Side-chain replacements in a minibinder against a DUF86 domain-containing protein

The target was a DUF86 domain-containing protein from Cyanobacteriota.

Target sequence: MQRDKEYILDILEAARKICNYTDGVTFKEFCANEEKQDAVIRRITIIGEATKRLSAEFRQNYPQIEWQEVAGMRDVVVHDYNRVNVRMVWDVVQQDIPQLMSVLTSLEE

Starting binder sequence: GEVQRQVRRALRELIEELRRMGAPELAAQLAEVGEAEVIDMDSVNYMSQLALFAYRSGEISSEAYEYARERLREIAQRLENQ

Predicted structure:
């Protein structure tokens, strides 16, 4: 409950950093920039781990978020068998991060 | 145990239905995840992202995606209840 709020703040901080790292960046530029890819992946990992620590009660109160998809972000981007899939990382940045921030920003108040 | 048997049955049914719904590539990916000795919450979370990416890339229909989402939620619930 109080710990859920701390995890949400961690998620939002990581998401904001991802947005800052990728502001004005095209997919082609992202593919060519390994350092930026690594920085984004680190923040996605933080989001996935913090999400796994959210209580079931909190998650049930926000059914508009598909929490398994959020928690799975880290596993997709670093799955050793398939190697890092830069297109999937980009998809998370472009589609998942803004939706997550939209819902969770209302909870920062 | 009993939860693992229930989860594996549910996953098998999901994979079979995805094949019938015209999503054989996603079904194959989920079958590969299901080869693990233990299906845990990390497995379910990974499969959920695979389904989402398949939908966003145009590989599967919205119907197949919604079906997979709901079945994976049920599996997750069973894992959380053990």

All structures, and every gain, loss or lack of change described here, were computed rather than measured.

The first variant, A to G at position 76 in the binder's fourth helix, ranked higher than the starting design. The alanine had rested against target Q68, whereas glycine only grazed it. No new contact explained the gain, though removing the methyl group may have eased a tight fit. This variant became the template, the best design so far and the basis for further replacements.

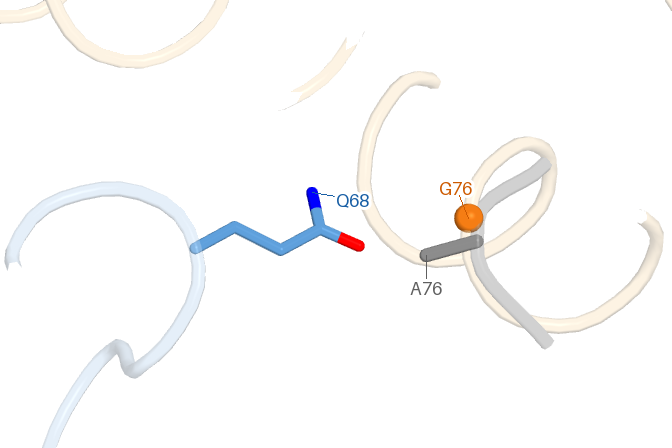
A to G at position 76 beside target Q68, with the old side chain in gray, the new one in orange and target residues in blue. The close-ups each come from a single predicted structure, whose polar contacts are dashed; the description keeps to bonds found in a majority of the models.

Replacing R with N at position 69, in the same helix, ranked far lower. Binder R69 had lain against target E66 and formed a salt bridge with it. The short, neutral asparagine could not supply that charge pairing, a plausible cause, but the variant could not be placed reliably on the target, so its contacts were unknown.

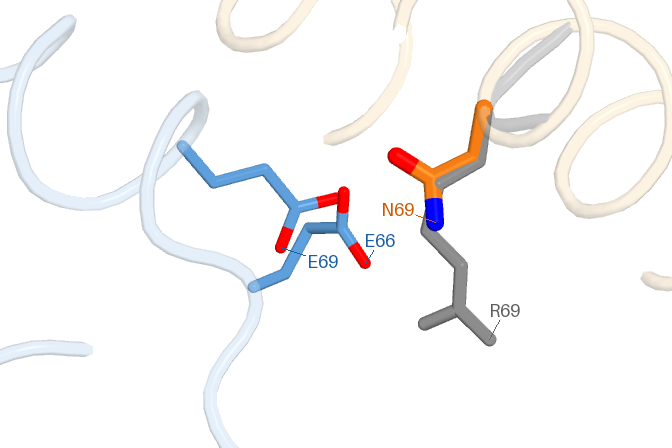
R to N at position 69, overlaid on the template's pose, with target E66 and E69.

In the third helix, R to N at position 56 ranked far lower. The arginine had formed salt bridges with target D91 and D96 while lying against Q95. Asparagine stayed against Q95 and hydrogen-bonded to it, but this apparently did not compensate for losing a positive charge beside the aspartates.

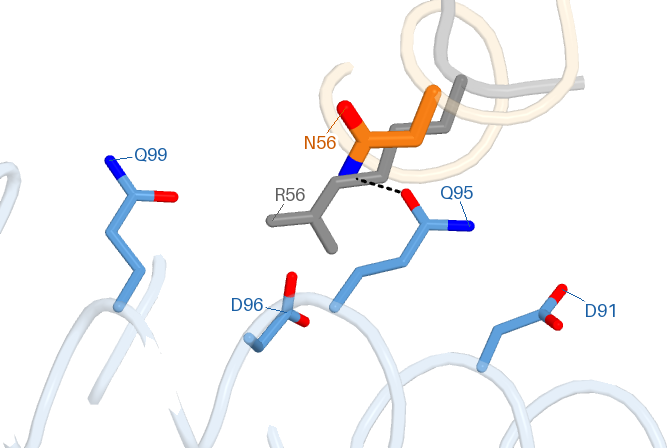
R to N at position 56, with target D91, Q95 and D96.

The variant with E to F at position 80 ranked far below the template. The glutamate, near the end of the fourth helix, had paired with target R59. Phenylalanine removed that acid and added a bulky nonpolar ring. Either could have mattered, and the modelled complex was too uncertain to tell.

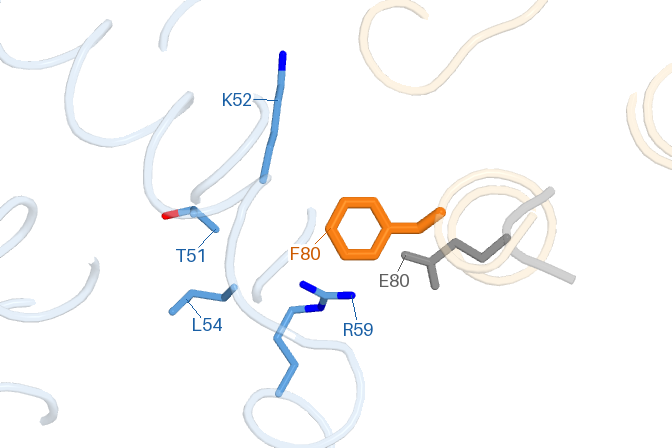
E to F at position 80, with target T51, K52, L54 and R59.

L to M at position 52, in the third helix, ranked lower. Both side chains lay against target E69. Elsewhere, binder Q49 gained packing with target E69 and M73, and binder F53 with V76. Binder Y46 lost target H79, while binder D42 lost both a salt bridge to R74 and an unfavorable approach to D75. These mixed shifts offered no clear explanation.

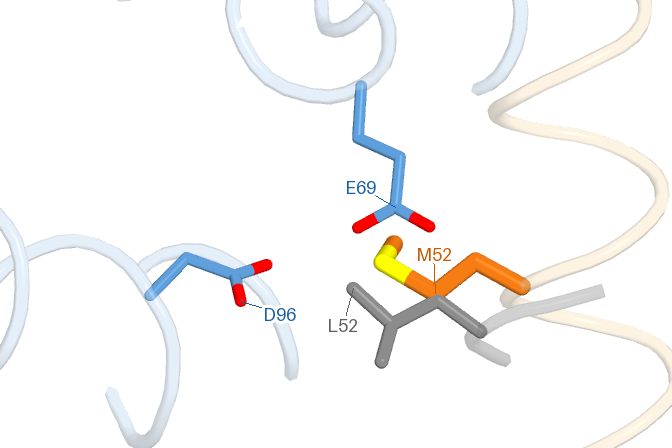
L to M at position 52, with target E69 and D96.

With Y to I at position 46, also in the third helix, the design ranked lower. The tyrosine had covered target D75, V76 and H79, but isoleucine kept only D75, and the bridge from binder D42 to target R74 disappeared. A purely nonpolar side chain was probably a poor partner for the remaining aspartate.

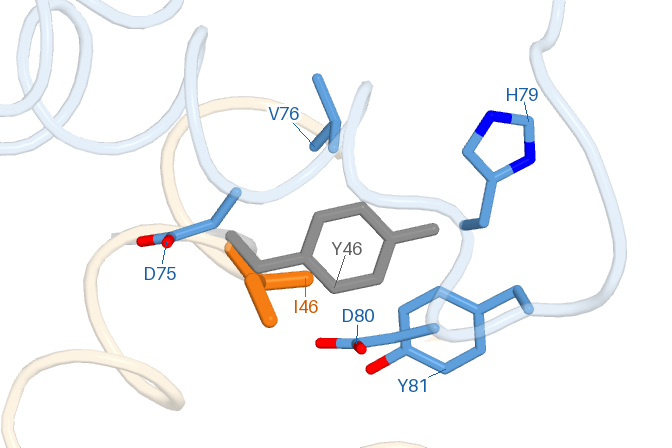
Y to I at position 46, with target D75, V76 and H79.

Y to K at position 46 ranked higher and became the template. Like isoleucine, lysine touched only target D75, and the same bridge to R74 was lost, but binder L50 now met target V76. That new contact may have helped, as may a flexible, polar side chain beside the aspartate, although no salt bridge to D75 appeared.

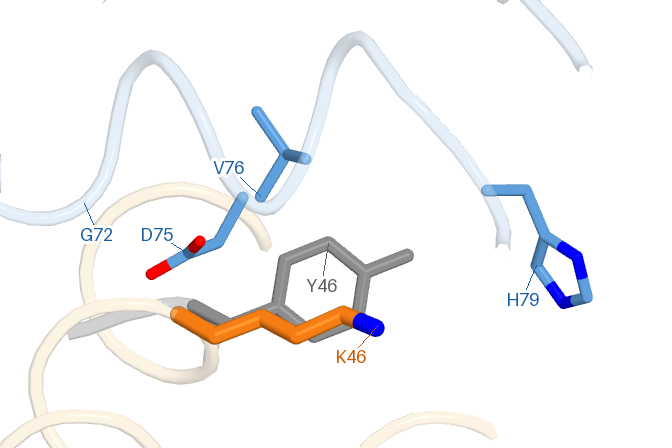
Y to K at position 46, with target D75, V76 and H79.

One helical turn along, Q to A at position 49 ranked far higher and was carried forward. The glutamine had hydrogen-bonded to the backbone of target E69 and lain against G72 and V76. Alanine gave up the bond but kept the packing. Binder F53 exchanged target R87 and D91 for V76, V77 and V92, and binder D42 no longer sat close to the like-charged D75. The smaller residue probably let the helix settle against the target, seating the phenylalanine among nonpolar side chains.

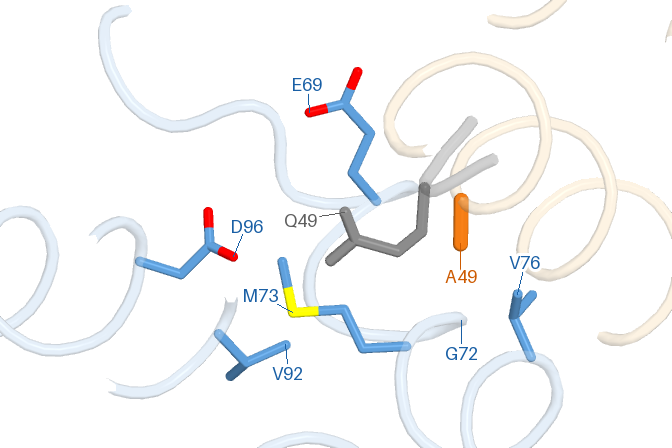
Q to A at position 49, with target E69, G72, V76 and V92.

D to N at position 42, earlier in the third helix, left the ranking essentially unchanged, and the template was kept. A salt bridge with target K52 became a hydrogen bond to the same lysine, suggesting that a neutral polar partner sufficed.

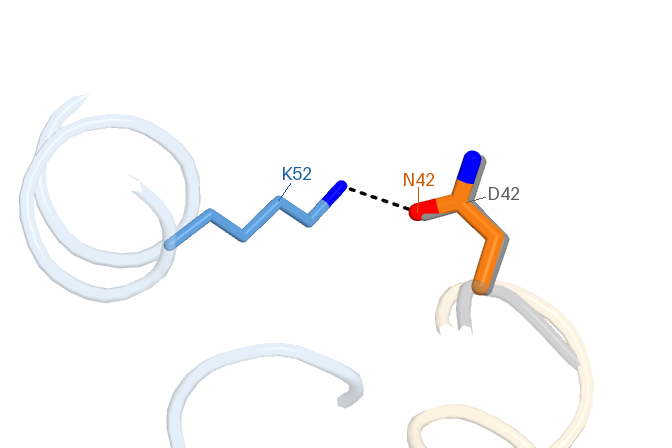
D to N at position 42, with target K52.

In the fourth helix, R to H at position 73 ranked about level with the template and was not adopted. The arginine had lain against target E66 in a salt bridge, whereas histidine merely brushed Q68. The bridge seemed dispensable, perhaps because binder R69 also paired with E66.

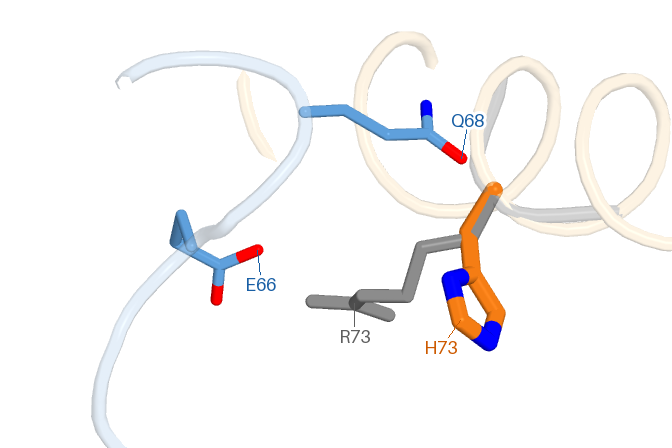
R to H at position 73, with target E66 and Q68.

K to Q at position 46 made no appreciable difference to the ranking, so lysine stayed. Both residues rested against target D75. Together with the tyrosine and isoleucine results, this suggested that the site favored a flexible, polar side chain without requiring a positive charge.

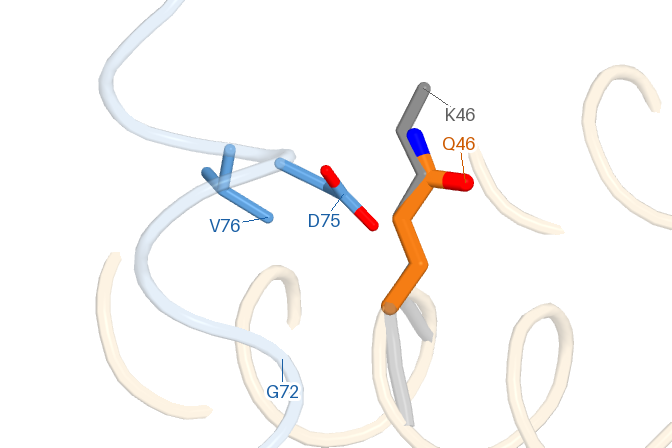
K to Q at position 46, with target G72, D75 and V76.

Repeated on the current template, R to N at position 56 ranked lower. Here the arginine both touched and hydrogen-bonded to target Q95, and formed a salt bridge with D96. Asparagine preserved the interactions with Q95, which pointed to the missing bridge as the likely cost.

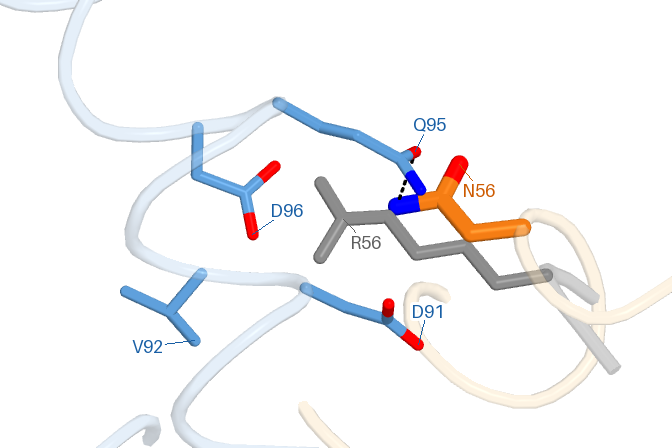
R to N at position 56 on the later template, with target D91, Q95 and D96.

The ranking was lower with F to V at position 53, in the third helix. The ring had spanned target V76, V77, M88 and V92, while valine reached only M88. Although still hydrophobic, it was apparently too small to cover this patch.

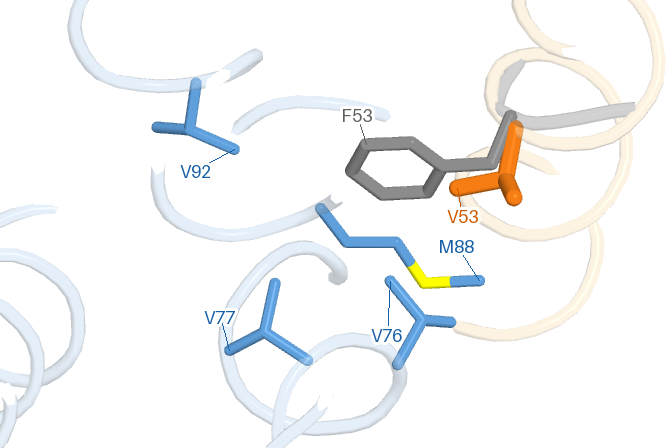
F to V at position 53, with target V76, V77, M88 and V92.

Nearby, L to I at position 50 ranked much the same as the template, which was retained. Each side chain sat against target V76, so this nonpolar contact seemed to tolerate a change in branching.

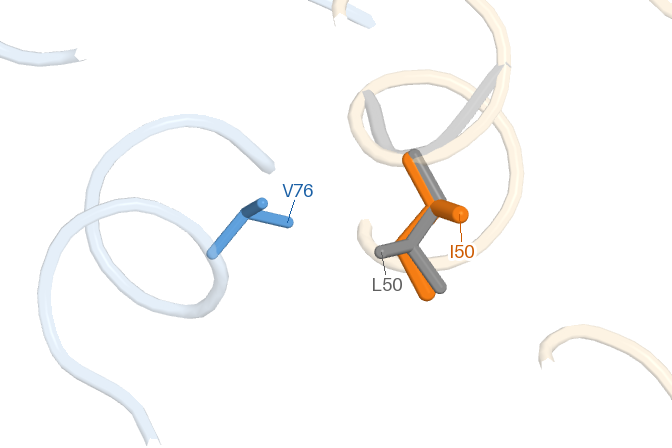
L to I at position 50, with target V76.

R to L at position 56 ranked lower. Leucine only skimmed target D91 and Q95, losing the hydrogen bond to Q95 and the salt bridge to D96. As with asparagine, a shorter, uncharged residue appeared ill suited to this acidic region.

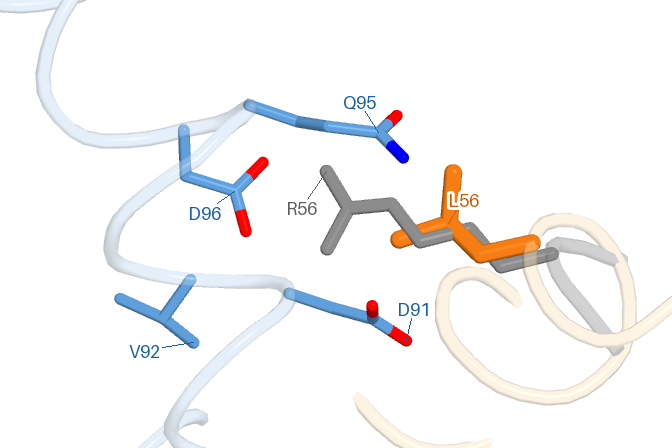
R to L at position 56, with target D91, Q95 and D96.

The variant with R to K at position 69 ranked on a par with the template and did not displace it. Lysine maintained the salt bridge with target E66 and also lay against that residue, while binder R73 lost its own bridge there. Given the asparagine result, a long, positive side chain seemed to matter more than arginine specifically.

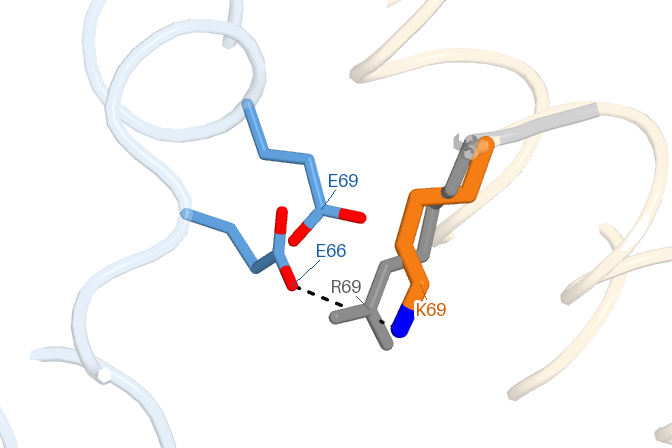
R to K at position 69, with target E66 and E69.

N to K at position 45, in the third helix, ranked far lower. The asparagine had nestled against target Q68 and A71, whereas lysine touched A71 and K52. Target Q68 also lost its contact with binder M41 and its hydrogen bond to the backbone of binder L72. Placing one lysine beside another and disturbing the contacts around Q68 may both have contributed.

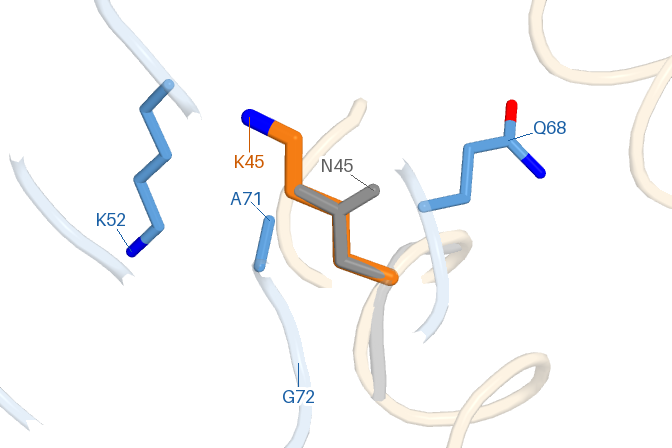
N to K at position 45, with target K52, Q68 and A71.

The best design overall carried A to G at position 76, Y to K at position 46 and Q to A at position 49. It ranked far higher than the starting design, and its interface was predicted with confidence.

Final binder sequence: GEVQRQVRRALRELIEELRRMGAPELAAQLAEVGEAEVIDMDSVNKMSALALFAYRSGEISSEAYEYARERLREIGQRLENQ

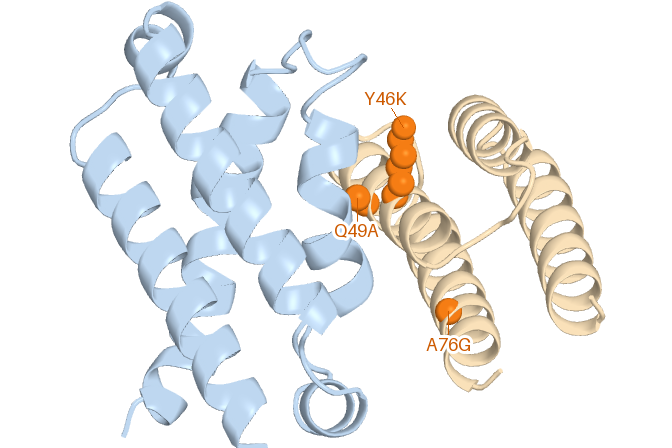
The final complex, with the target in pale blue, the binder in pale orange and the side chains that differ from the start as orange spheres.

For this target, the predictions favored a close nonpolar fit along the binder's third helix, flanked by complementary charges. That fit came from a small residue at position 49 against target G72 and V76, a large aromatic at 53 across V76, V77, M88 and V92, and leucine or isoleucine at 50. Around it, they favored arginine at binder position 56 for target Q95 and D96, arginine or lysine at 69 for E66, and probably an acid at 80 for R59. Near target Q68, asparagine was preferred at binder position 45 and glycine at 76. Binder position 46 did best with lysine or glutamine, while 42 and 73 tolerated the loss of their salt bridges. The predictions weighed against shorter, uncharged residues at binder positions 56 and 69, shrinking 53, and introducing lysine at 45, isoleucine at 46, methionine at 52 or phenylalanine at 80.